# Side-chain replacements in a minibinder for a pyridoxamine 5'-phosphate oxidase domain

The target is a pyridoxamine 5'-phosphate oxidase N-terminal domain-containing protein from Candidatus Gottesmanbacteria.

Target sequence: MNTKNKNIIKDILQATPLLSMASITKDGKSWICTAFYAYDDKLKLYFLTPPTTQHSKNLEKNASVAISVFDTHQNPDDKKRGLQIFGACHKAAGNEIEKGLRIYGKRFVDFGKKILSPEDIEKSKMHSRFYVVVPQKIKIFDELVFGEEIWVTVVI

Starting binder sequence: MTDDELQAESRAAHQRAKQGIDAAANFDRAFDLAKALAEQNGITDPDDLVFLFLLIITGRDQQ

All structures and binding effects described here are computed, and none is measured.

1. How is the A36E/F51L variant predicted to bind compared with its parent, the starting binder? Far more weakly. The binder's F51, on helix 3, lies against the target's L116, D120, S124, K125 and M126, whereas A36, on helix 2, makes no lasting contact. The variant has no reliable placement on the target. Leucine may be too small to cover the ring's broad footprint, but this pair alone cannot assign the blame.

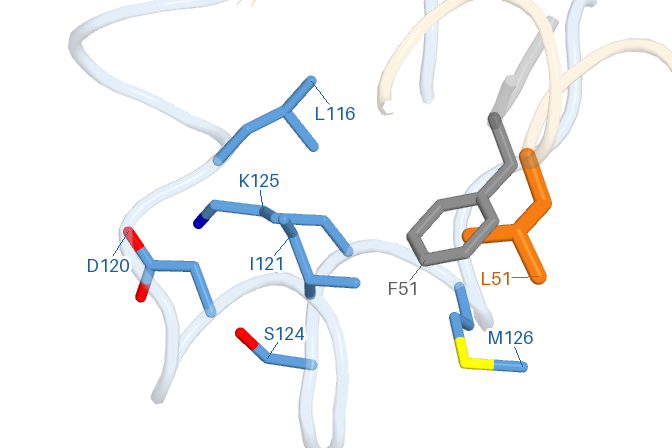
F51L beside the target's L116, D120, S124, K125 and M126, with the old side chain gray, the new one orange and target residues blue. Each close-up shows one of several predicted models, with close polar atoms joined by dashes; the text goes by what most predictions agree on, which may be fewer bonds.

2. If the L55R/R60W variant were built, would it be expected to beat the parent? Probably not; it would fall far short. The binder's L55, on helix 3, only grazes the target's L116 and I121. The binder's loop residue R60 hydrogen-bonds to the backbone of that L116 and rests on I121. No convincing complex emerges. Placing a charge beside hydrophobic residues could be costly, as could exchanging a flexible hydrogen-bond donor for a bulky ring.

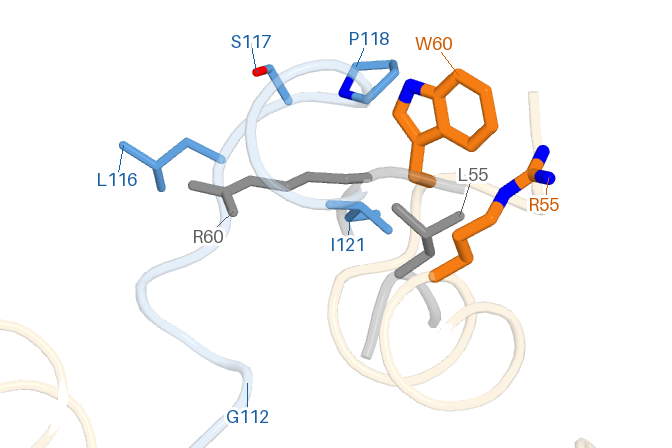
R60W and L55R near the target's G112, L116 and I121.

3. Is predicted binding tighter or looser after D47L? Much looser. On helix 3 of the binder, D47 lies against R129 on a target strand and forms a salt bridge with it. Leucine has a similar shape but no charge, and the variant finds no dependable binding position. The charge pair therefore seems important.

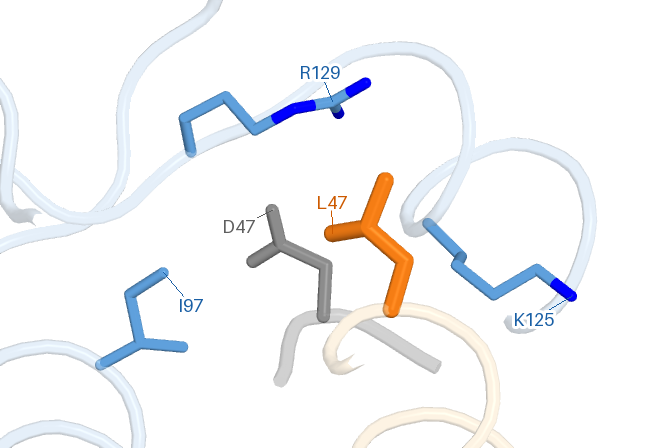
D47L with the target's I97, K125 and R129.

4. Does the F31L variant rate as better, worse or tied in predicted binding? Worse, by a wide margin. The binder's F31 reaches from helix 2 to E98 and L101 on a target helix. With leucine, the modelled arrangement becomes uncertain. Both side chains are hydrophobic, so the ring's reach and flat face are probably what is missed.

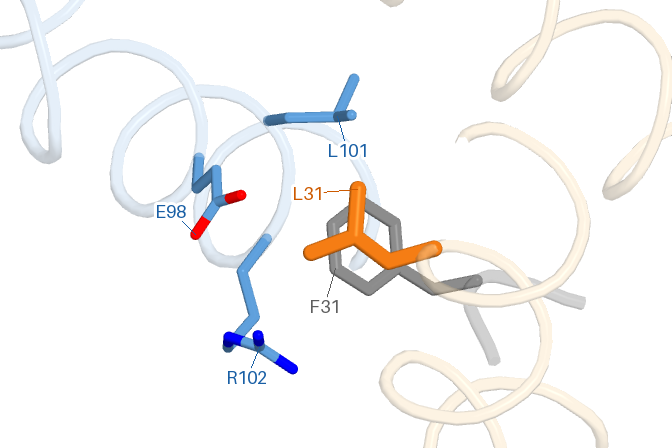
F31L facing the target's E98, L101 and R102.

5. With A36E alone, would the modelled complex be more or less stable? Much more stable, and this variant becomes the parent. Neither alanine nor glutamate at this helix 2 position holds a contact with the target, so the effect appears indirect. The binder's A24 now touches the target's K106, its D32 forms a salt bridge with the target's R102, and its D47 reaches the target's I97. Its V50 loses the target's F130. Helix 2 may sit more favorably, though the contacts do not show why. The result also points to F51L as the likely liability in variant 1.

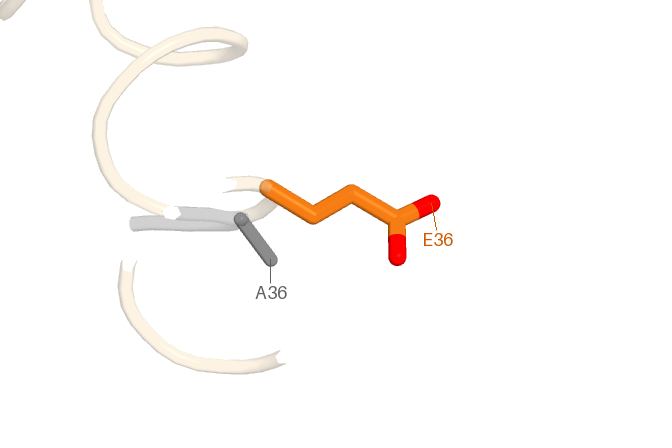
A36E, with no target residue close enough to be drawn.

6. Would skipping the F31L/D47L variant mean missing a better binder? No; predicted binding declines steeply. In the new parent, F31 covers the target's E98, L101 and R102, while D47 touches the target's I97 and pairs with its R129. The variant gives up both the ring and the charge and cannot be placed with confidence. Carrying E36 does not make up for them.

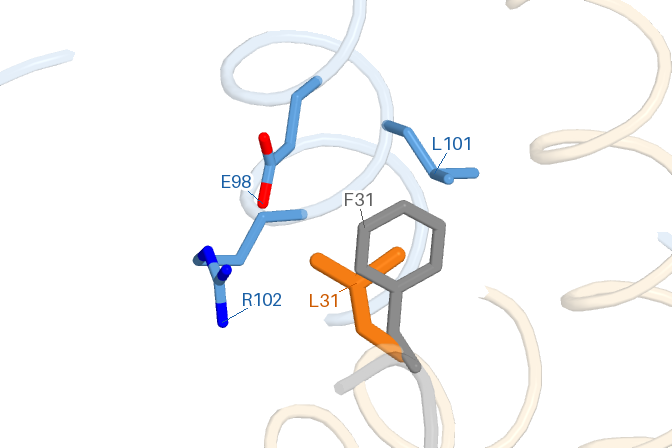
F31L in the F31L/D47L variant, near the target's E98, L101 and R102.

7. How does the predicted binding of the Q15E/F31L variant compare with the parent's? It is far weaker. The binder's Q15, on helix 1, has no persistent target contact, while its F31 sits on the target's E98, L101 and R102. No trustworthy complex forms in the model. Given variant 4, the missing ring is the likelier cause, and the added acid offers no rescue.

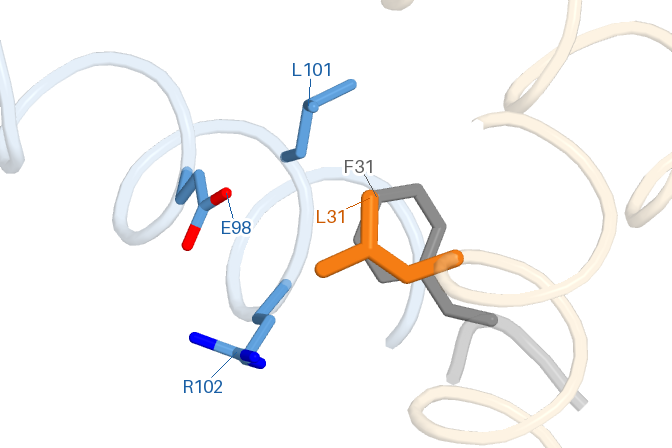
F31L in the Q15E/F31L variant, beside the target's E98, L101 and R102.

8. Would F31L by itself be expected to beat the parent that carries E36? Probably not; it would fall well short. The binder loses the ring that spans the target's E98, L101 and R102, and its position is again unresolved. This replacement is thus enough to account for the outcomes of variants 6 and 7.

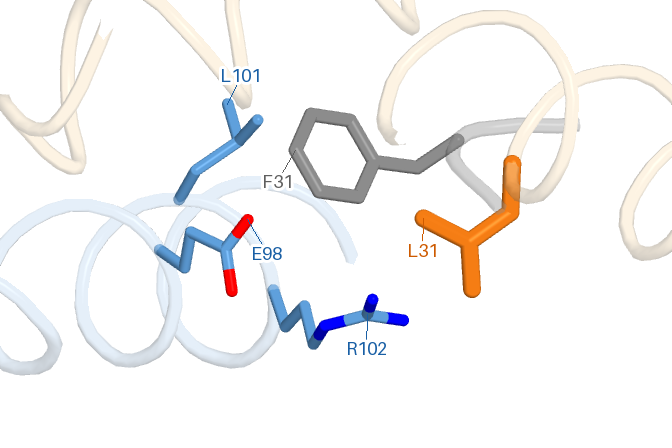
F31L near the target's E98, L101 and R102, with the variant laid onto the earlier design's pose.

9. Tighter or looser predicted binding after F31L with L37A? Looser, though less drastically than with F31L alone. The binder's L31 still touches the target's E98 and R102 but misses L101, which suggests that the ring supplies that hydrophobic contact. The contacts gained with A36E disappear, and the binder's V50 returns to the target's F130. Position 37, on binder helix 2, has no stable target contact before or after, so the contacts do not explain why alanine softens the loss.

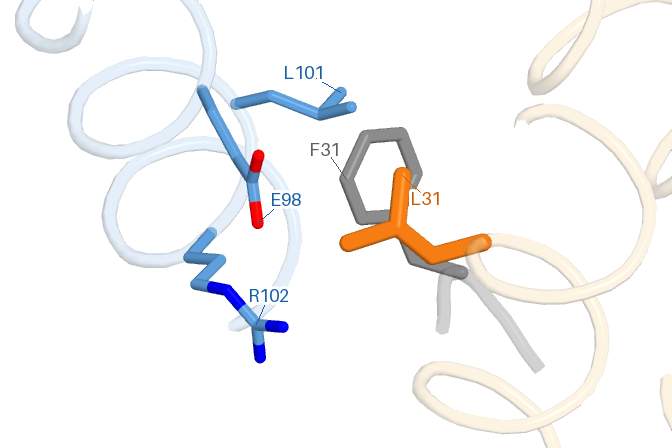
F31L in the F31L/L37A variant, with the target's E98, L101 and R102.

10. Is the A24G/F27M variant predicted to be better, worse or tied? Far worse. On binder helix 2, A24 touches the target's K106, and F27 lies across the target's L101, R102, G105 and K106. The variant has no well-defined binding position. Methionine may fit the surface around the small G105 less well than a flat ring does, and glycine tends to loosen a helix. Either could be responsible.

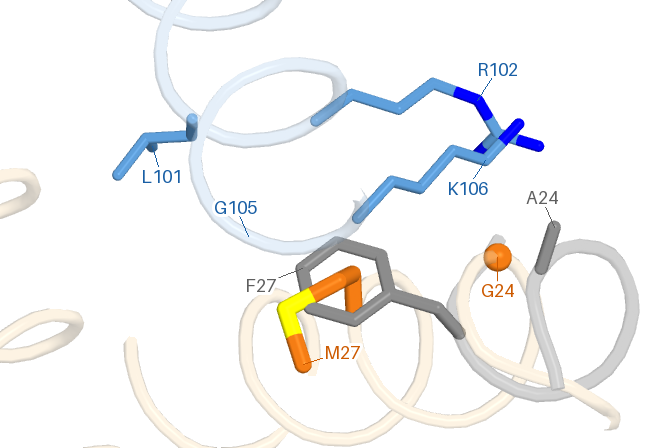
F27M and A24G beside the target's L101, R102, G105 and K106.

11. Would A24D together with R60L make the computed complex more or less stable? Much less stable. The binder's A24 neighbors the target's K106, where an acid could in principle find a partner. However, leucine cannot make the side-chain hydrogen bond that R60 could offer the backbone of the target's L116. No credible placement results. This variant and variant 2 both remove R60, which hints at its value, but each carries another replacement.

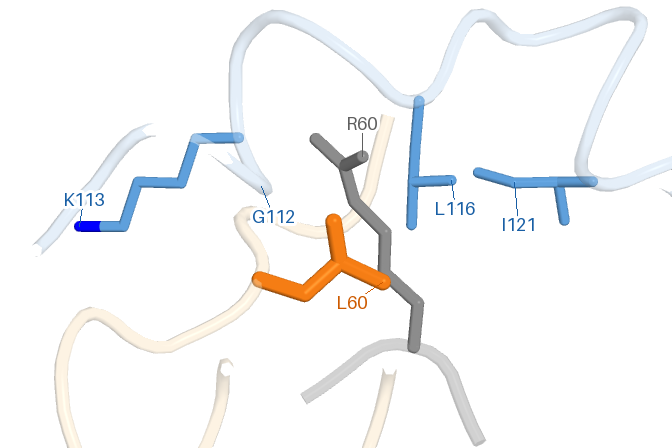
R60L near the target's G112, K113, L116 and I121, with the variant laid onto the earlier design's pose.

12. Would passing over the F51M/L54I variant mean missing a better binder? No; computed binding drops sharply. On binder helix 3, F51 spans the target's L116, D120, S124, K125 and M126, and L54 meets the target's F111, L116 and M126. Both replacements remain hydrophobic, yet the variant's position is uncertain. Shape probably matters, since methionine lacks the ring and isoleucine branches closer to the backbone, but their effects cannot be separated.

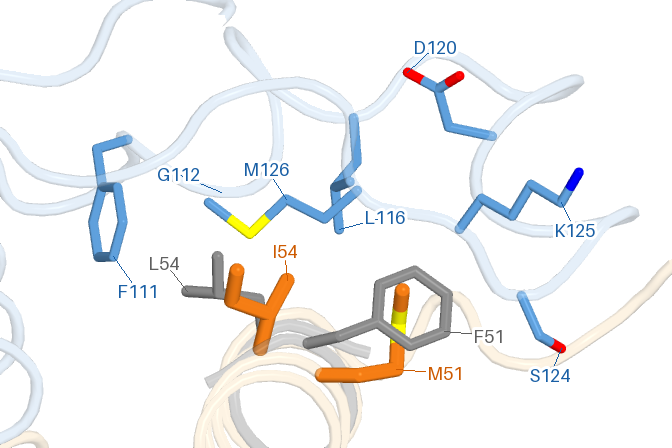
F51M and L54I against the target's F111, L116, S124 and M126.

13. How is the F31I/L54D variant expected to bind relative to the parent? Far more weakly, with no reliable complex to inspect. Isoleucine removes the binder's ring from the target's E98, L101 and R102. Aspartate puts a charge where the binder's L54 meets the target's F111, L116 and M126, which offer nothing to balance it. Both contact patches may suffer.

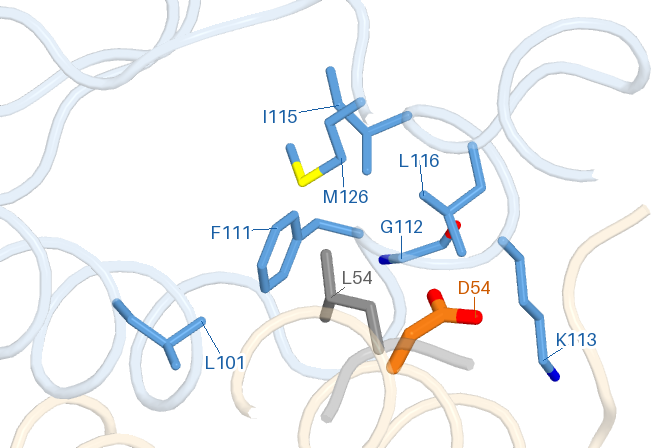
L54D near the target's F111, L116 and M126, with the variant laid onto the earlier design's pose.

14. If D47L alone were built into the parent carrying E36, would it be predicted to bind better? Probably not; it would lag far behind. The binder's D47 now touches the target's I97 as well as R129, and leucine might suit that hydrophobic neighbor. Even so, the model settles on no firm placement. As in variant 3, the salt bridge with R129 seems worth more than extra hydrophobic surface.

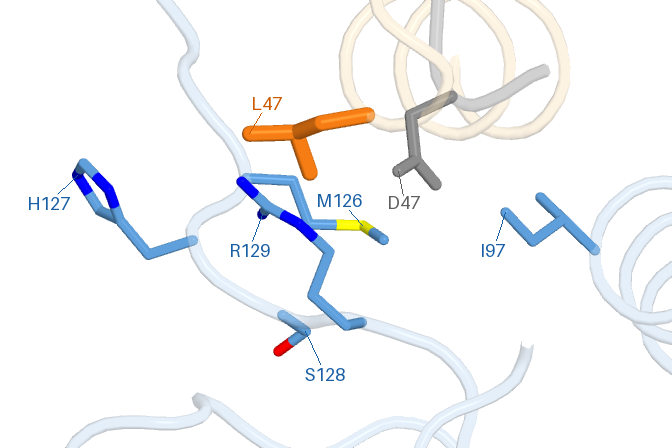
D47L near the target's I97, M126 and R129.

15. Is binding predicted to tighten or loosen after L49Q with F53L? It tightens greatly, and this variant becomes the parent, with E36 retained. Both positions are on binder helix 3. Position 49 has no regular target contact before or after, and L53 touches the target's L101 just as F53 does. The binder's L54 gains the target's I115, while its F27 loses the target's R102. A smaller residue at 53 may let the helix settle differently, and glutamine may suit a position outside the interface, but neither replacement can be credited alone.

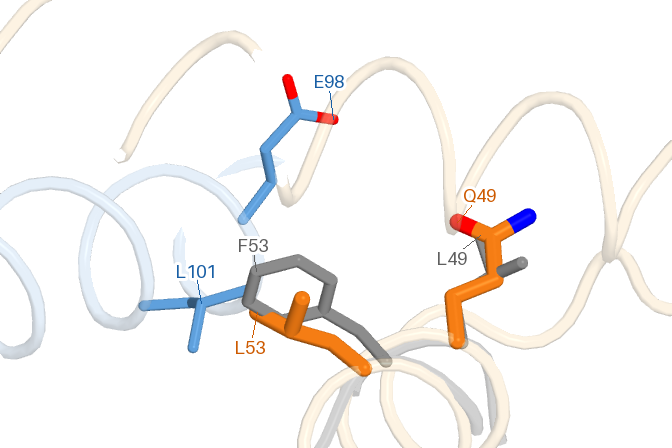
F53L and L49Q with the target's E98 and L101.

16. Better, worse or tied: how does the L54D variant fare in the prediction? Much worse. The parent's L54 nestles among the target's F111, G112, I115 and L116, and aspartate keeps only L116. The binder shifts: its K18, on helix 1, leaves the target's D110 and K113, and its A24 leaves the target's K106, although its F27 regains the target's R102. A short, charged side chain apparently suits this hydrophobic patch so poorly that distant contacts are disturbed too.

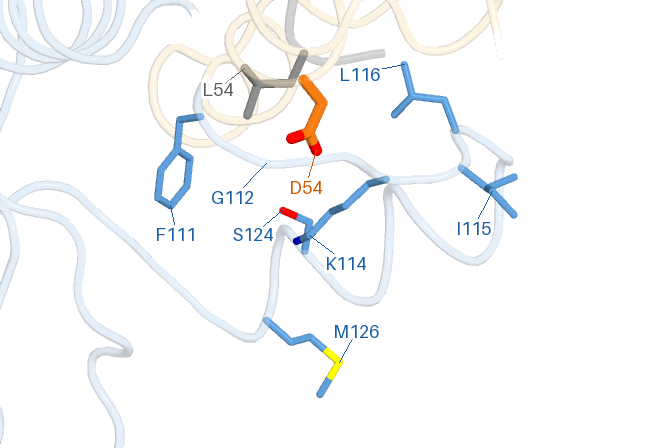
L54D among the target's F111, G112, I115 and L116.

17. Would A24H leave the modelled complex more or less stable? About equally stable, so the parent keeps its alanine. Histidine on binder helix 2 touches the target's K106 just as alanine does, and no other contact changes. The position seems to have room for a larger side chain, with no evident reward for this one.

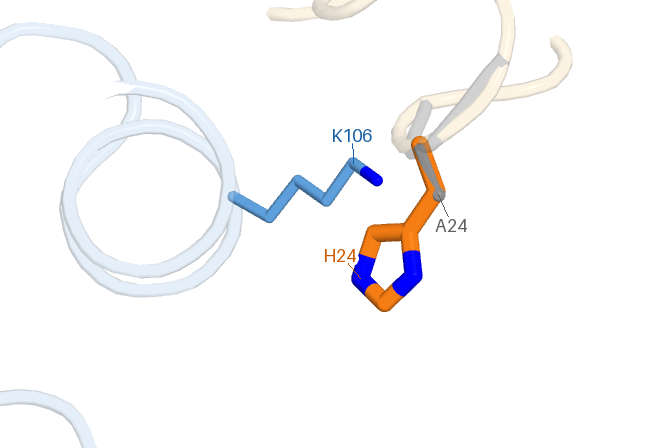
A24H next to the target's K106.

18. Would leaving out the F31W variant mean missing a better binder? No; predicted binding falls a long way. Tryptophan keeps an aromatic ring where the binder's F31 meets the target's E98, L101 and R102, yet the variant cannot be positioned reliably. Its larger ring system may not fit. Taken with the leucine and isoleucine variants, this suggests a need for phenylalanine's particular size and shape.

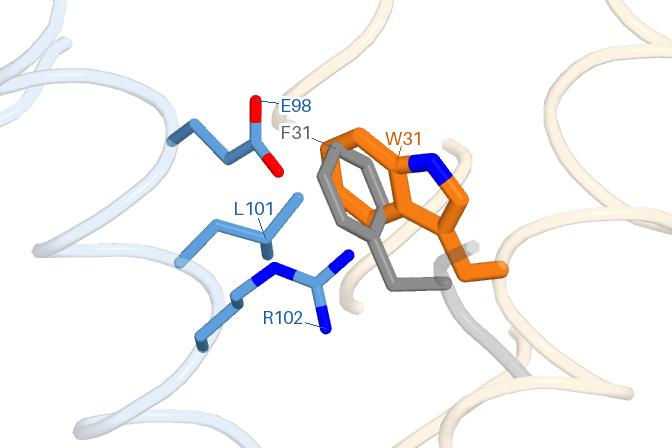
F31W beside the target's E98, L101 and R102.

19. How does the F51G/L54Q variant bind in the model, compared with the parent? Far more weakly. The binder's G51 only brushes the target's S124 and M126. Its Q54 abandons the target's F111, G112, I115 and L116 for the target's L48 and M126. The binder moves, and helix 1 trades the H14 hydrogen bond to the target's V109 and the K18 salt bridge with the target's D110 for contacts at the target's G112 and I115. Together, the replacements probably strip helix 3 of its hydrophobic anchor.

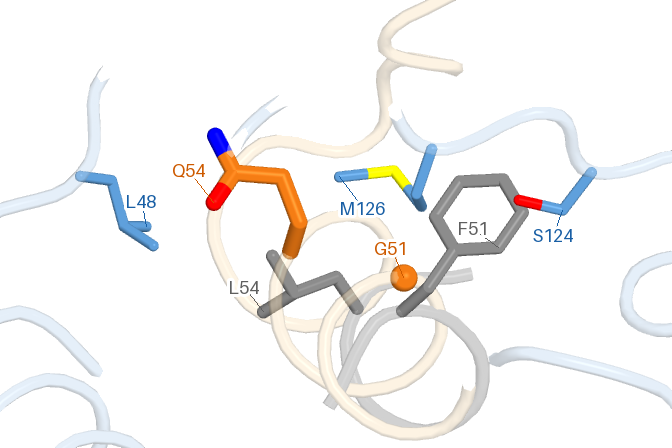
L54Q and F51G near the target's L48, S124 and M126, with the old binder laid onto the new pose.

The best design overall is variant 15, which carries A36E, L49Q and F53L. It has a confidently modelled interface and is predicted to bind far better than the starting binder.

Final binder sequence: MTDDELQAESRAAHQRAKQGIDAAANFDRAFDLAKELAEQNGITDPDDQVFLLLLIITGRDQQ

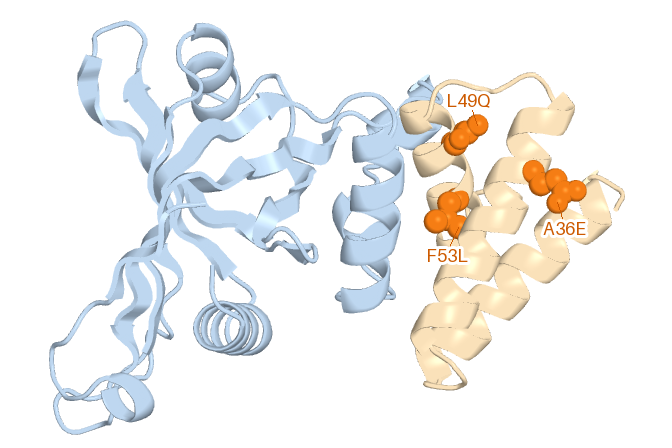
The whole final complex, with the target pale blue, the binder pale orange and the side chains that differ from the start shown as orange spheres.

For this target, the predictions favor well-fitted hydrophobic side chains flanked by charge pairs. The clearest preferences on the binder are phenylalanine at 31 against the target's E98, L101 and R102, aspartate at 47 for the target's R129, and leucine at 54 among the target's F111, G112, I115 and L116. They also favor keeping the binder's F27, F51 and R60, although these are changed only in pairs. The rings cover the target surface around G105 and M126, respectively, and the arginine bonds to the backbone of the target's L116.

Other charge pairs are modelled but never tested by replacement: the binder's D28 with the target's R102 and K106, D32 with the target's R102, K35 with the target's E98, and K18 with the target's D110.

The computed gains come from glutamate at binder position 36 and from glutamine at 49 together with leucine at 53. Of these, only L53 keeps a steady target contact, so positions outside the interface deserve attention too. Binder position 24 accepts alanine or histidine. The predictions argue against a smaller or larger hydrophobic residue at 31, loss of the acid at 47, a charge at 54, and reshaping or shrinking 51 and 54 together.